The nanobody covers a patch of a bacterial phosphoesterase made up of β-strands, the loops beside them and the N-terminal end of the chain. The surface mixes aliphatic and charged side chains, with a tryptophan near the terminus. All structures and binding outcomes here are a model's predictions, not measurements.

Target sequence: MPWPRSRPSSRGARSAPGTRSCSPSPGTGSRRRRGERVLIGLVSDTHDHLDHLRRALVLCRRRGAELILHAGDFVSPFTAEPFRELDLRVIGVYGNNDGDKLHLRERFSGVGELHFGPHEIELAGRQIVLLHEPRALEALVASGRYALVVYGHTHRPEVRPGLPVVVNPGECAGWLTNRPTCAVVDLATLRAEVLDLG

Starting nanobody: QVQLQESGGGLVEAGGSLRLSCLGSGLYAILYRMGWFRQAPGKEREFVASIRLLSGSTNYADSVKGRFTISRDNAKNTVYLQMSSLKPEDTAVYYCAGREFGGVDVWGQGTQVTVSS

In silico complex, binder last:
């Protein structure tokens, strides 16, 4: 049985009446239509710069992302507030500068989950690994297990196309680089793009 | 990577009330929408209610509007179905369901609700 708000193949198109019933079963897998974009936002190294984080989240949302992956170095528990304000879910890993992990976890309650990296996520049939420090990066790439590898720490944005696609969204804060960035990736195509925050 | 477990079902007299709970475990943050479906003996599974977890926006089947209320507590990874003014026609196995970002559906095992006349 479909959810009442099924997604049509095109906007505004009325589906032709089906002559056959379509009945999903309990435990059935994905009902996502082929070709639909699945955009997620990527941020890292926000280092308590809440204004730049808000810019990143607005850009990601405008591109159609409703889920954000954070590759670490939040620093302050107040980092949760822009996600709450903008109604965006977040899954993150702790970075090397995240000392107050208990208060970070408590503050993200309800909007996100924070994990020790490397952290594996499956979305839209794509295996993803999220980590902060790239110490194990090349081993994870070589493993053949992932479609997307997201990392942080270096403050240098990177998009390495291929399988896996490897993305560092760069330094969201811009404290060190004077180039605040984030990224988006479409899980249907594995195309990623770094976005400058200005 | 997400598991859903329903609770709160049971036997209740017509006109009574029950509250169902659906507890999510695992990587709950990948869900954007939760809902309740039900299946009566000999019938197809049907939609009851849904809620978008972030906005709180709800949707109800016509047969339950005004009697059932869906709510969520994202801090507890839980969705509730408050059922009031229950009728024998509400007798069914109630299933919790979740939608992941990217379109994968997750289902619970179901909990029996029986409404006696």
């Amino acid at each position: 049985m479909p959810w009442p708000r099924s997604r049509p193949s095109s906007r505004g198109a009325r589906s032709a009446p089906g002559t056959r019933s379509c009945s999903p079963s309990p435990g059935t897998g994905s009902r996502r239509r082929r070709g639909e974009r699945v955009l997620i936002g990527l941020v890292s190294d926000t280092h308590d710069h809440l204004d730049h984080l808000r810019r990143a989240l607005v850009l990601c949302r405008r591109r159609g992302a409703e889920l954000i992956l954070h590759a670490g170095d939040f620093v302050s528990p107040f980092t949760a507030e822009p996600f709450r304000e903008l109604d965006l879910r977040v899954i993150g890993v702790y970075g090397n500068n995240d000392g107050d992990k208990l208060h970070l976890r408590e503050r993200f309650s309800g909007v996100g989950e924070l994990h020790f990296g490397p952290h594996e996520i499956e979305l839209a049939g794509r295996q993803i690994v999220l980590l902060h420090e790239p110490r194990a990066l090349e081993a994870l790439v070589a493993s053949g297990r992932y479609a997307l590898v997201v990392y942080g720490h270096t403050h240098r944005p990177e998009v390495r196309p291929g399988l896996p696609v490897v993305v560092n969204p760069g330094e969201c804060a811009g404290w060190l680089t004077n180039r605040p960035t984030c990224a988006v990736v479409d899980l249907a195509t594995l195309r990623a793009e770094v976005l400058d925050l200005g | 990577q997400v598991q859903l477990q329903e609770s709160g079902g049971g036997l209740v007299e017509a006109g009574g009330s029950l509250r169902l709970s659906c507890l999510g475990s695992g990587l709950y943050a990948i869900l954007y929408r939760m809902g309740w479906f039900r299946q009566a003996p000999g019938k197809e599974r049907e939609f009851v209610a849904s809620i978008r977890l972030l906005s709180g926006s709800t949707n109800y089947a016509d047969s339950v509007k005004g009697r059932f209320t869906i709510s969520r507590d994202n801090a507890k990874n839980t969705v509730y179905l408050q059922m009031s003014s229950l009728k024998p026609e509400d007798t069914a196995v109630y299933y919790c369901a979740g939608r992941e970002f990217g379109g994968v559906d997750v289902w619970g095992q179901g909990t029996q609700v029986t409404v006696s006349s």

Numbering runs sequentially along each chain, not by an antibody scheme. At the start, the binder's CDR1 lies against target strand residues R89, I91 and E113, CDR2 meets target E66 and the D87 loop, and several binder side chains gather around target W3. Each mutant is built on the incumbent, the best design so far, and compared with it.

## Mutant 1: positions 29 and 35

With A29→S and G35→Q, the binder scores far below the incumbent. Its A29, in CDR1, packs against target I91 and E113 and makes a backbone hydrogen bond to E113, while its G35 only grazes target W3. Serine puts a hydroxyl into a partly nonpolar site, and glutamine needs room that glycine does not. Either could be responsible, and the model cannot place the mutant reliably.

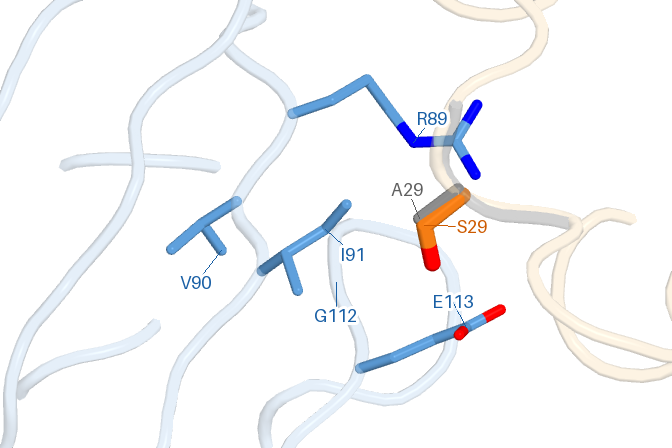
A29→S near target R89, I91 and E113, with the mutant laid onto the earlier pose; the old side chain is gray, the new one orange and target residues blue. The close-ups each come from a single predicted structure, whose polar contacts are dashed; some don't hold up in repeat predictions, and the text doesn't count them.

## Mutant 2: positions 54 and 102

L54→R and G102→V sharply reduce predicted binding. The binder's L54, in CDR2, rests on target D87, L88 and R89, and its G102, in CDR3, brushes target V38 and A124. Arginine might pair with D87 but would also face R89, and valine could restrict the CDR3 backbone. With no dependable pose, these remain guesses.

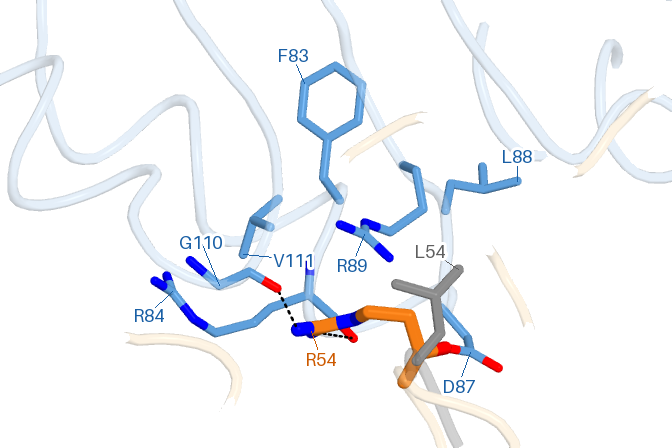
L54→R beside target D87, L88 and R89.

## Mutant 3: positions 53 and 105

The mutant carrying L53→Y and D105→V scores well below the incumbent, by a wide margin. The binder's L53 hardly reaches target R89, but its D105, in CDR3, both packs on target W3 and hydrogen-bonds to it. Valine has no side-chain acceptor, which is a plausible cost, although the bulkier tyrosine may matter too. No convincing complex emerges.

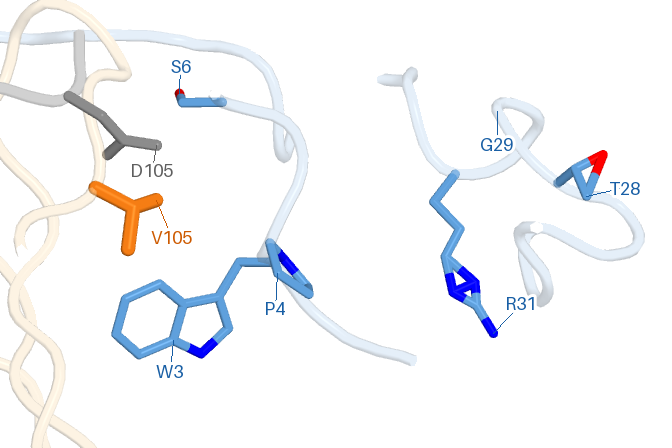
D105→V beside target W3 and P4.

## Mutant 4: positions 27 and 103

Predicted binding is reduced by L27→T and G103→Q. The binder's L27 lies on target I91, H115 and I121, whereas the shorter threonine only skims target I91 and E113. In CDR3, Q103 gains a hydrogen bond to target E36, where glycine had no stable contact. The lost hydrophobic packing seems to outweigh that gain.

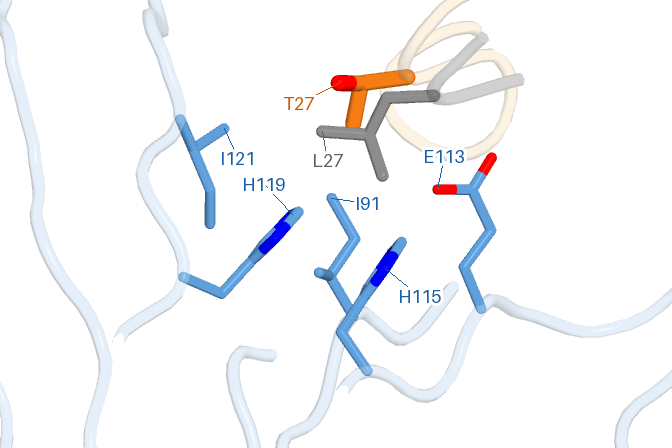
L27→T near target I91, H115 and I121.

## Mutant 5: positions 98 and 99

G98→D with R99→G brings a large drop in predicted binding, and the pose becomes uncertain. In CDR3, the binder's R99 packs on target W3 and G98 lightly touches it. Arginine offers an indole ring a long, flat, cationic partner. The pair probably removes that support while setting a carboxylate nearby.

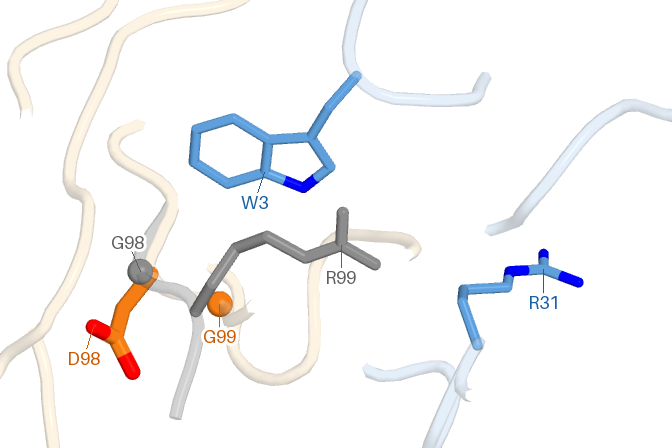
G98→D and R99→G near target W3 and R31, with the mutant laid onto the earlier pose.

## Mutant 6: positions 30 and 97

Combining I30→Y with A97→P scores far below the incumbent. The binder's I30 makes an aliphatic contact with target L123, and its A97, at the base of CDR3, sits against target W3. Tyrosine may fit poorly, or proline may disturb the strand leading into the loop. The model finds no reliable pose to tell them apart.

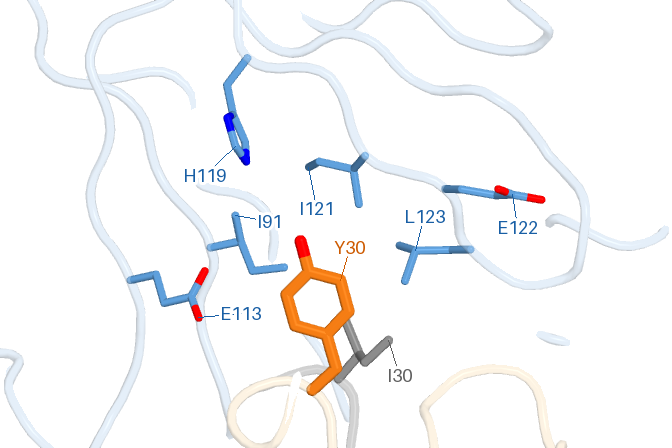
I30→Y near target I91, I121 and L123.

## Mutant 7: positions 30 and 55

After I30→R and S55→Q, predicted binding is greatly reduced. Arginine brings a charge to the position that packs on target L123, an unpromising match. The binder's S55, in CDR2, makes a backbone hydrogen bond to target D87, which glutamine could in principle keep. That points tentatively to position 30, but the mutant has no trustworthy placement.

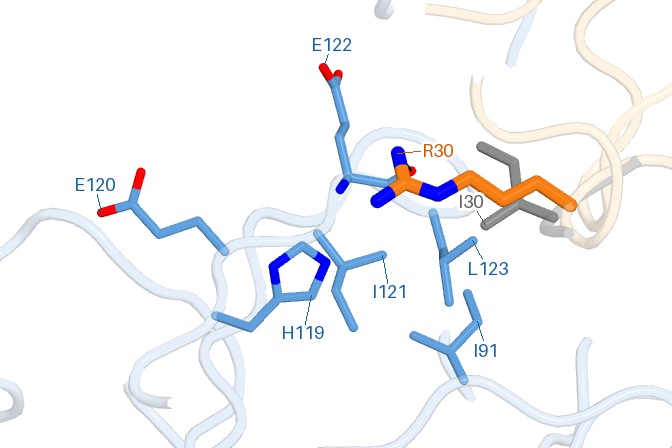
I30→R near target I121, E122 and L123.

## Mutant 8: positions 31 and 59

L31→D and N59→D together score far below the incumbent, again without a settled pose. The binder's L31 makes a backbone hydrogen bond to target R89, and its N59 only brushes target P4. Neither contact explains the loss well. Aspartate at 31 might change the shape of CDR1 and so displace its backbone.

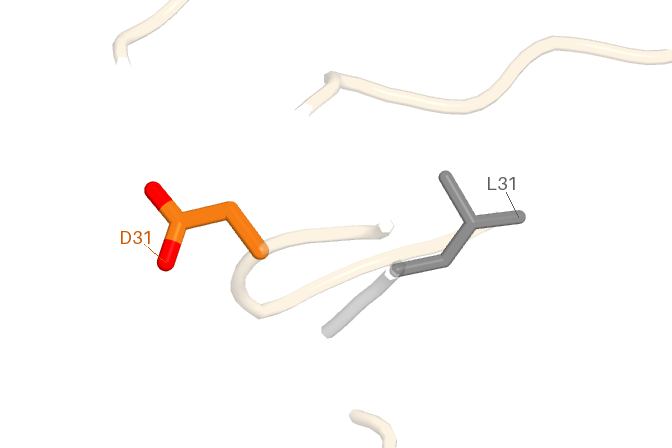
L31→D, with the mutant laid onto the earlier pose and no target residue near enough to draw.

## Mutant 9: positions 28 and 30

With Y28→T and I30→V, predicted binding is reduced. The binder's Y28 makes a backbone hydrogen bond to target E113, so its ring may matter mainly for shaping CDR1. Valine keeps position 30 aliphatic but has less reach toward target L123. The pose is uncertain, and the starting design remains the incumbent.

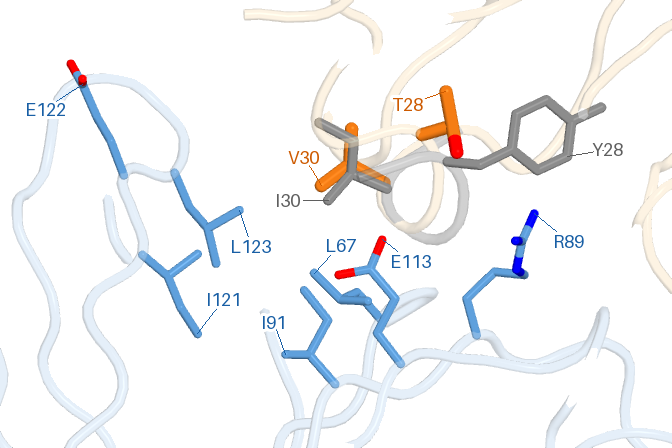
Y28→T and I30→V near target I91, E113 and L123.

## Mutant 10: positions 54 and 104

L54→G and V104→T improve predicted binding. Glycine gives up the leucine's packing on target D87, L88 and R89, keeping just a light touch on D87. Binder position 104, in CDR3, has no persistent target contact as either valine or threonine. The pose shifts, but the contacts do not explain the gain. Both substitutions pass into the new incumbent.

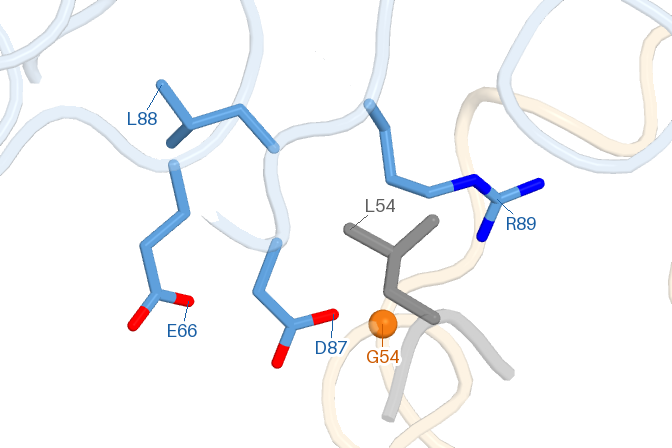
L54→G beside target D87, L88 and R89.

## Mutant 11: positions 52 and 101

Predicted binding falls steeply with R52→E and F101→M. The binder's R52, in CDR2, forms a salt bridge with target E66; glutamate carries the same charge as E66 and makes no lasting contact. In CDR3, methionine keeps the phenylalanine's contacts with target E66 and L67 but trades R89 for V38 and I40. Binder I30 also leaves target L123. The charge reversal is a likely contributor, though it is not tested alone.

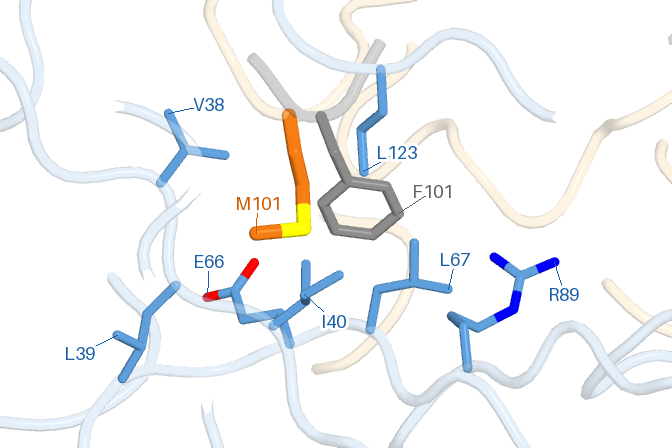
F101→M among target V38, I40, E66, L67 and R89.

## Mutant 12: positions 100 and 101

The pair E100→D and F101→Y scores far above the incumbent. The binder's E100 barely reaches target E122, whereas D100, in a shifted pose, packs on target L123. Tyrosine retains the ring's contacts with target E66, L67 and R89 and adds L123. An aromatic ring with a polar tip plausibly suits this mixed pocket, and the shorter acid may let CDR3 settle closer. The two share the credit and are carried forward.

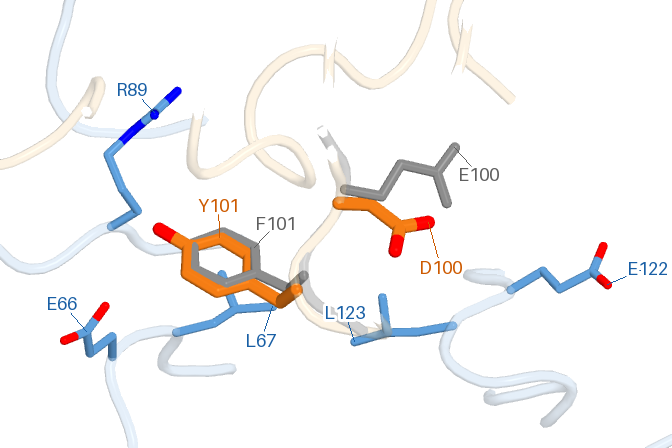
E100→D and F101→Y against target E66, L67, R89 and L123.

## Mutant 13: positions 101 and 103

Y101→E with G103→P greatly reduces predicted binding. The binder's E101 touches target E66 and L123 and hydrogen-bonds to the E66 backbone, but loses target L67 and R89. Proline packs on target A124, where glycine brushed target S30 and R31. As the pose shifts, binder R52 nears the like-charged target R61, and framework residues F37 and R45 leave target M1. New packing on target E66 and D87 apparently cannot offset losing the ring and stiffening the loop.

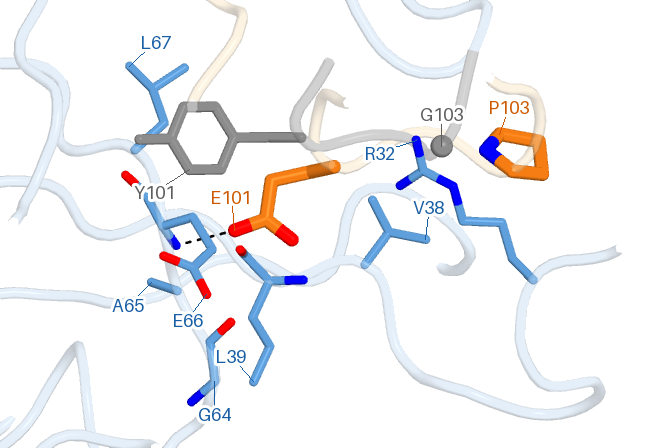
Y101→E and G103→P near target V38, E66 and L67.

## Mutant 14: positions 54 and 100

G54→H and D100→M leave the binder far below the incumbent in score. Histidine packs on target D87 more fully than glycine, but methionine only grazes target E122 and L123, losing the aspartate's close fit. The pose moves, and binder Y101 comes off target R89. Glutamate also made little contact from position 100, so a short side chain may fit best there.

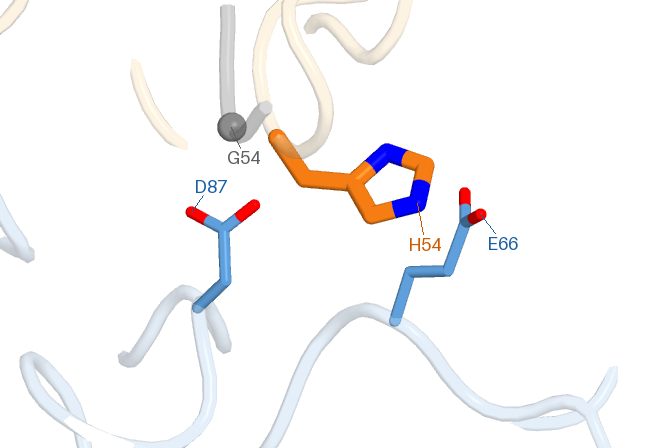
G54→H near target E66 and D87.

## Mutant 15: positions 29 and 105

The binder with A29→G and D105→S scores below the incumbent. Its G29 keeps the backbone hydrogen bond to target E113 but no longer packs on target I91 or E113. Likewise, its S105 still hydrogen-bonds to target W3 without packing on it. Binder Y101 also loses target R89. Hydrogen bonds alone seem insufficient once the surrounding packing thins.

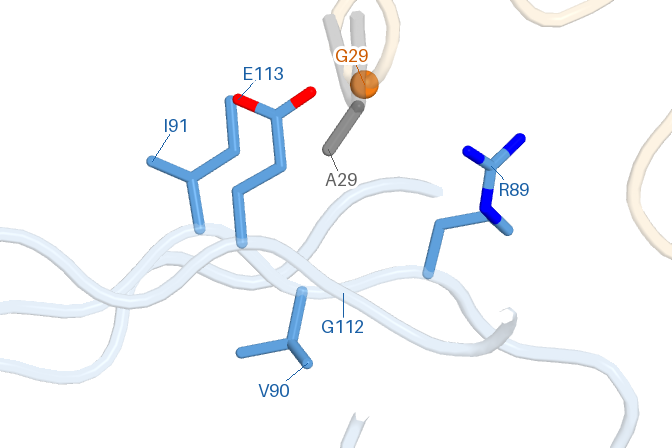
A29→G beside target R89, I91 and E113.

## Mutant 16: positions 34 and 97

M34→F and A97→W reduce predicted binding. The binder's A97 packs on target W3, but tryptophan finds no stable partner, and position 34 moves from grazing target W3 to grazing target R89. In the shifted pose, binder R33 leaves W3, and F37 and R45 leave target M1. Binder R45 takes up W3 and CDR2 gains contacts with target D87 and R89, yet the added bulk appears to spoil the N-terminal fit.

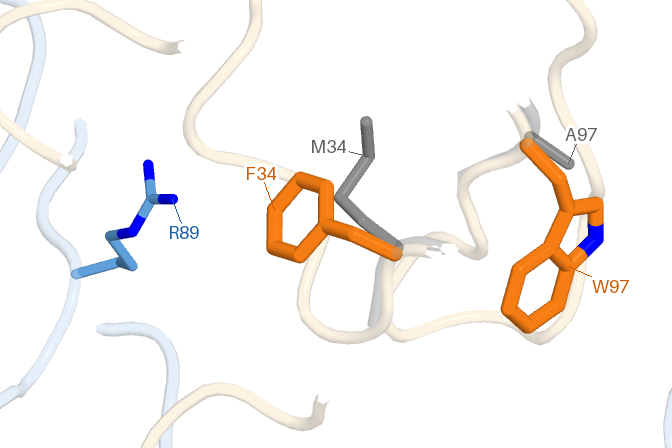
M34→F and A97→W near target R89, with the old binder laid onto the new pose.

## Mutant 17: positions 33 and 54

Predicted binding is improved by R33→K and G54→L, and both are kept. In CDR1, lysine still packs on target W3, though without the arginine's hydrogen bond to the target P4 backbone. The restored leucine covers target D87, L88, R89 and V111, and binder A29 gains packing and a backbone hydrogen bond with R89. Leucine's broader contact is a plausible cause, but an earlier mutant improved while losing it, so its value may depend on the pose or the partner substitution.

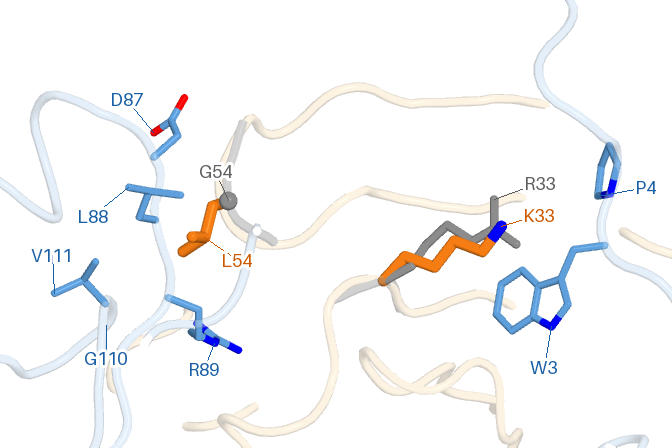
R33→K and G54→L near target W3, P4, D87, L88, R89 and V111.

## The final design

Mutant 17 is the best overall. It scores far above the start, has a confidently modelled interface, and differs by R33→K, E100→D, F101→Y and V104→T.

Final nanobody: QVQLQESGGGLVEAGGSLRLSCLGSGLYAILYKMGWFRQAPGKEREFVASIRLLSGSTNYADSVKGRFTISRDNAKNTVYLQMSSLKPEDTAVYYCAGRDYGGTDVWGQGTQVTVSS

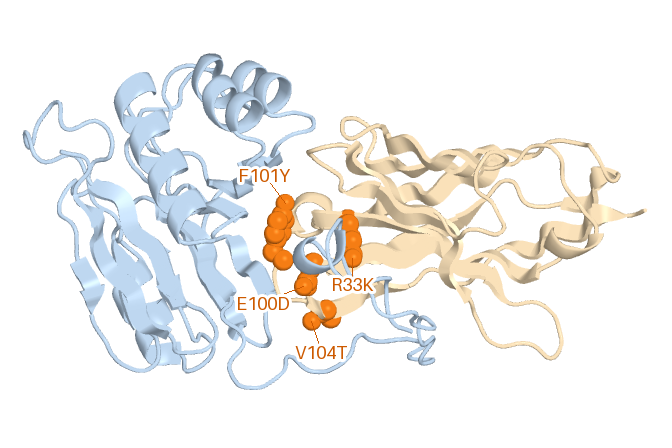
The whole final complex, with the target pale blue, the binder pale orange and side chains that differ from the start as orange spheres.

Because substitutions always come in pairs, the preferences at single positions are inferences. Along the target's strands, the predictions favor a CDR1 with backbone hydrogen bonds to R89 and E113 and well-fitted nonpolar side chains: leucine at 27, alanine at 29 and isoleucine at 30. The target pocket of E66, L67, R89 and L123 favors an aromatic residue at binder 101, best seen as tyrosine next to aspartate at 100. Target E66 is matched by a positive charge at binder 52, while binder 54 accepts leucine or glycine depending on context.

Target W3 is best enclosed by a long basic residue at binder 33, arginine at 99, a small residue at 97 and aspartate at 105, with framework F37 close by. The predictions argue against acids at binder 52 or 101, bulk or proline at 97, and trimming the side chains that pack on the target's strands or tryptophan, even when the hydrogen bonds survive.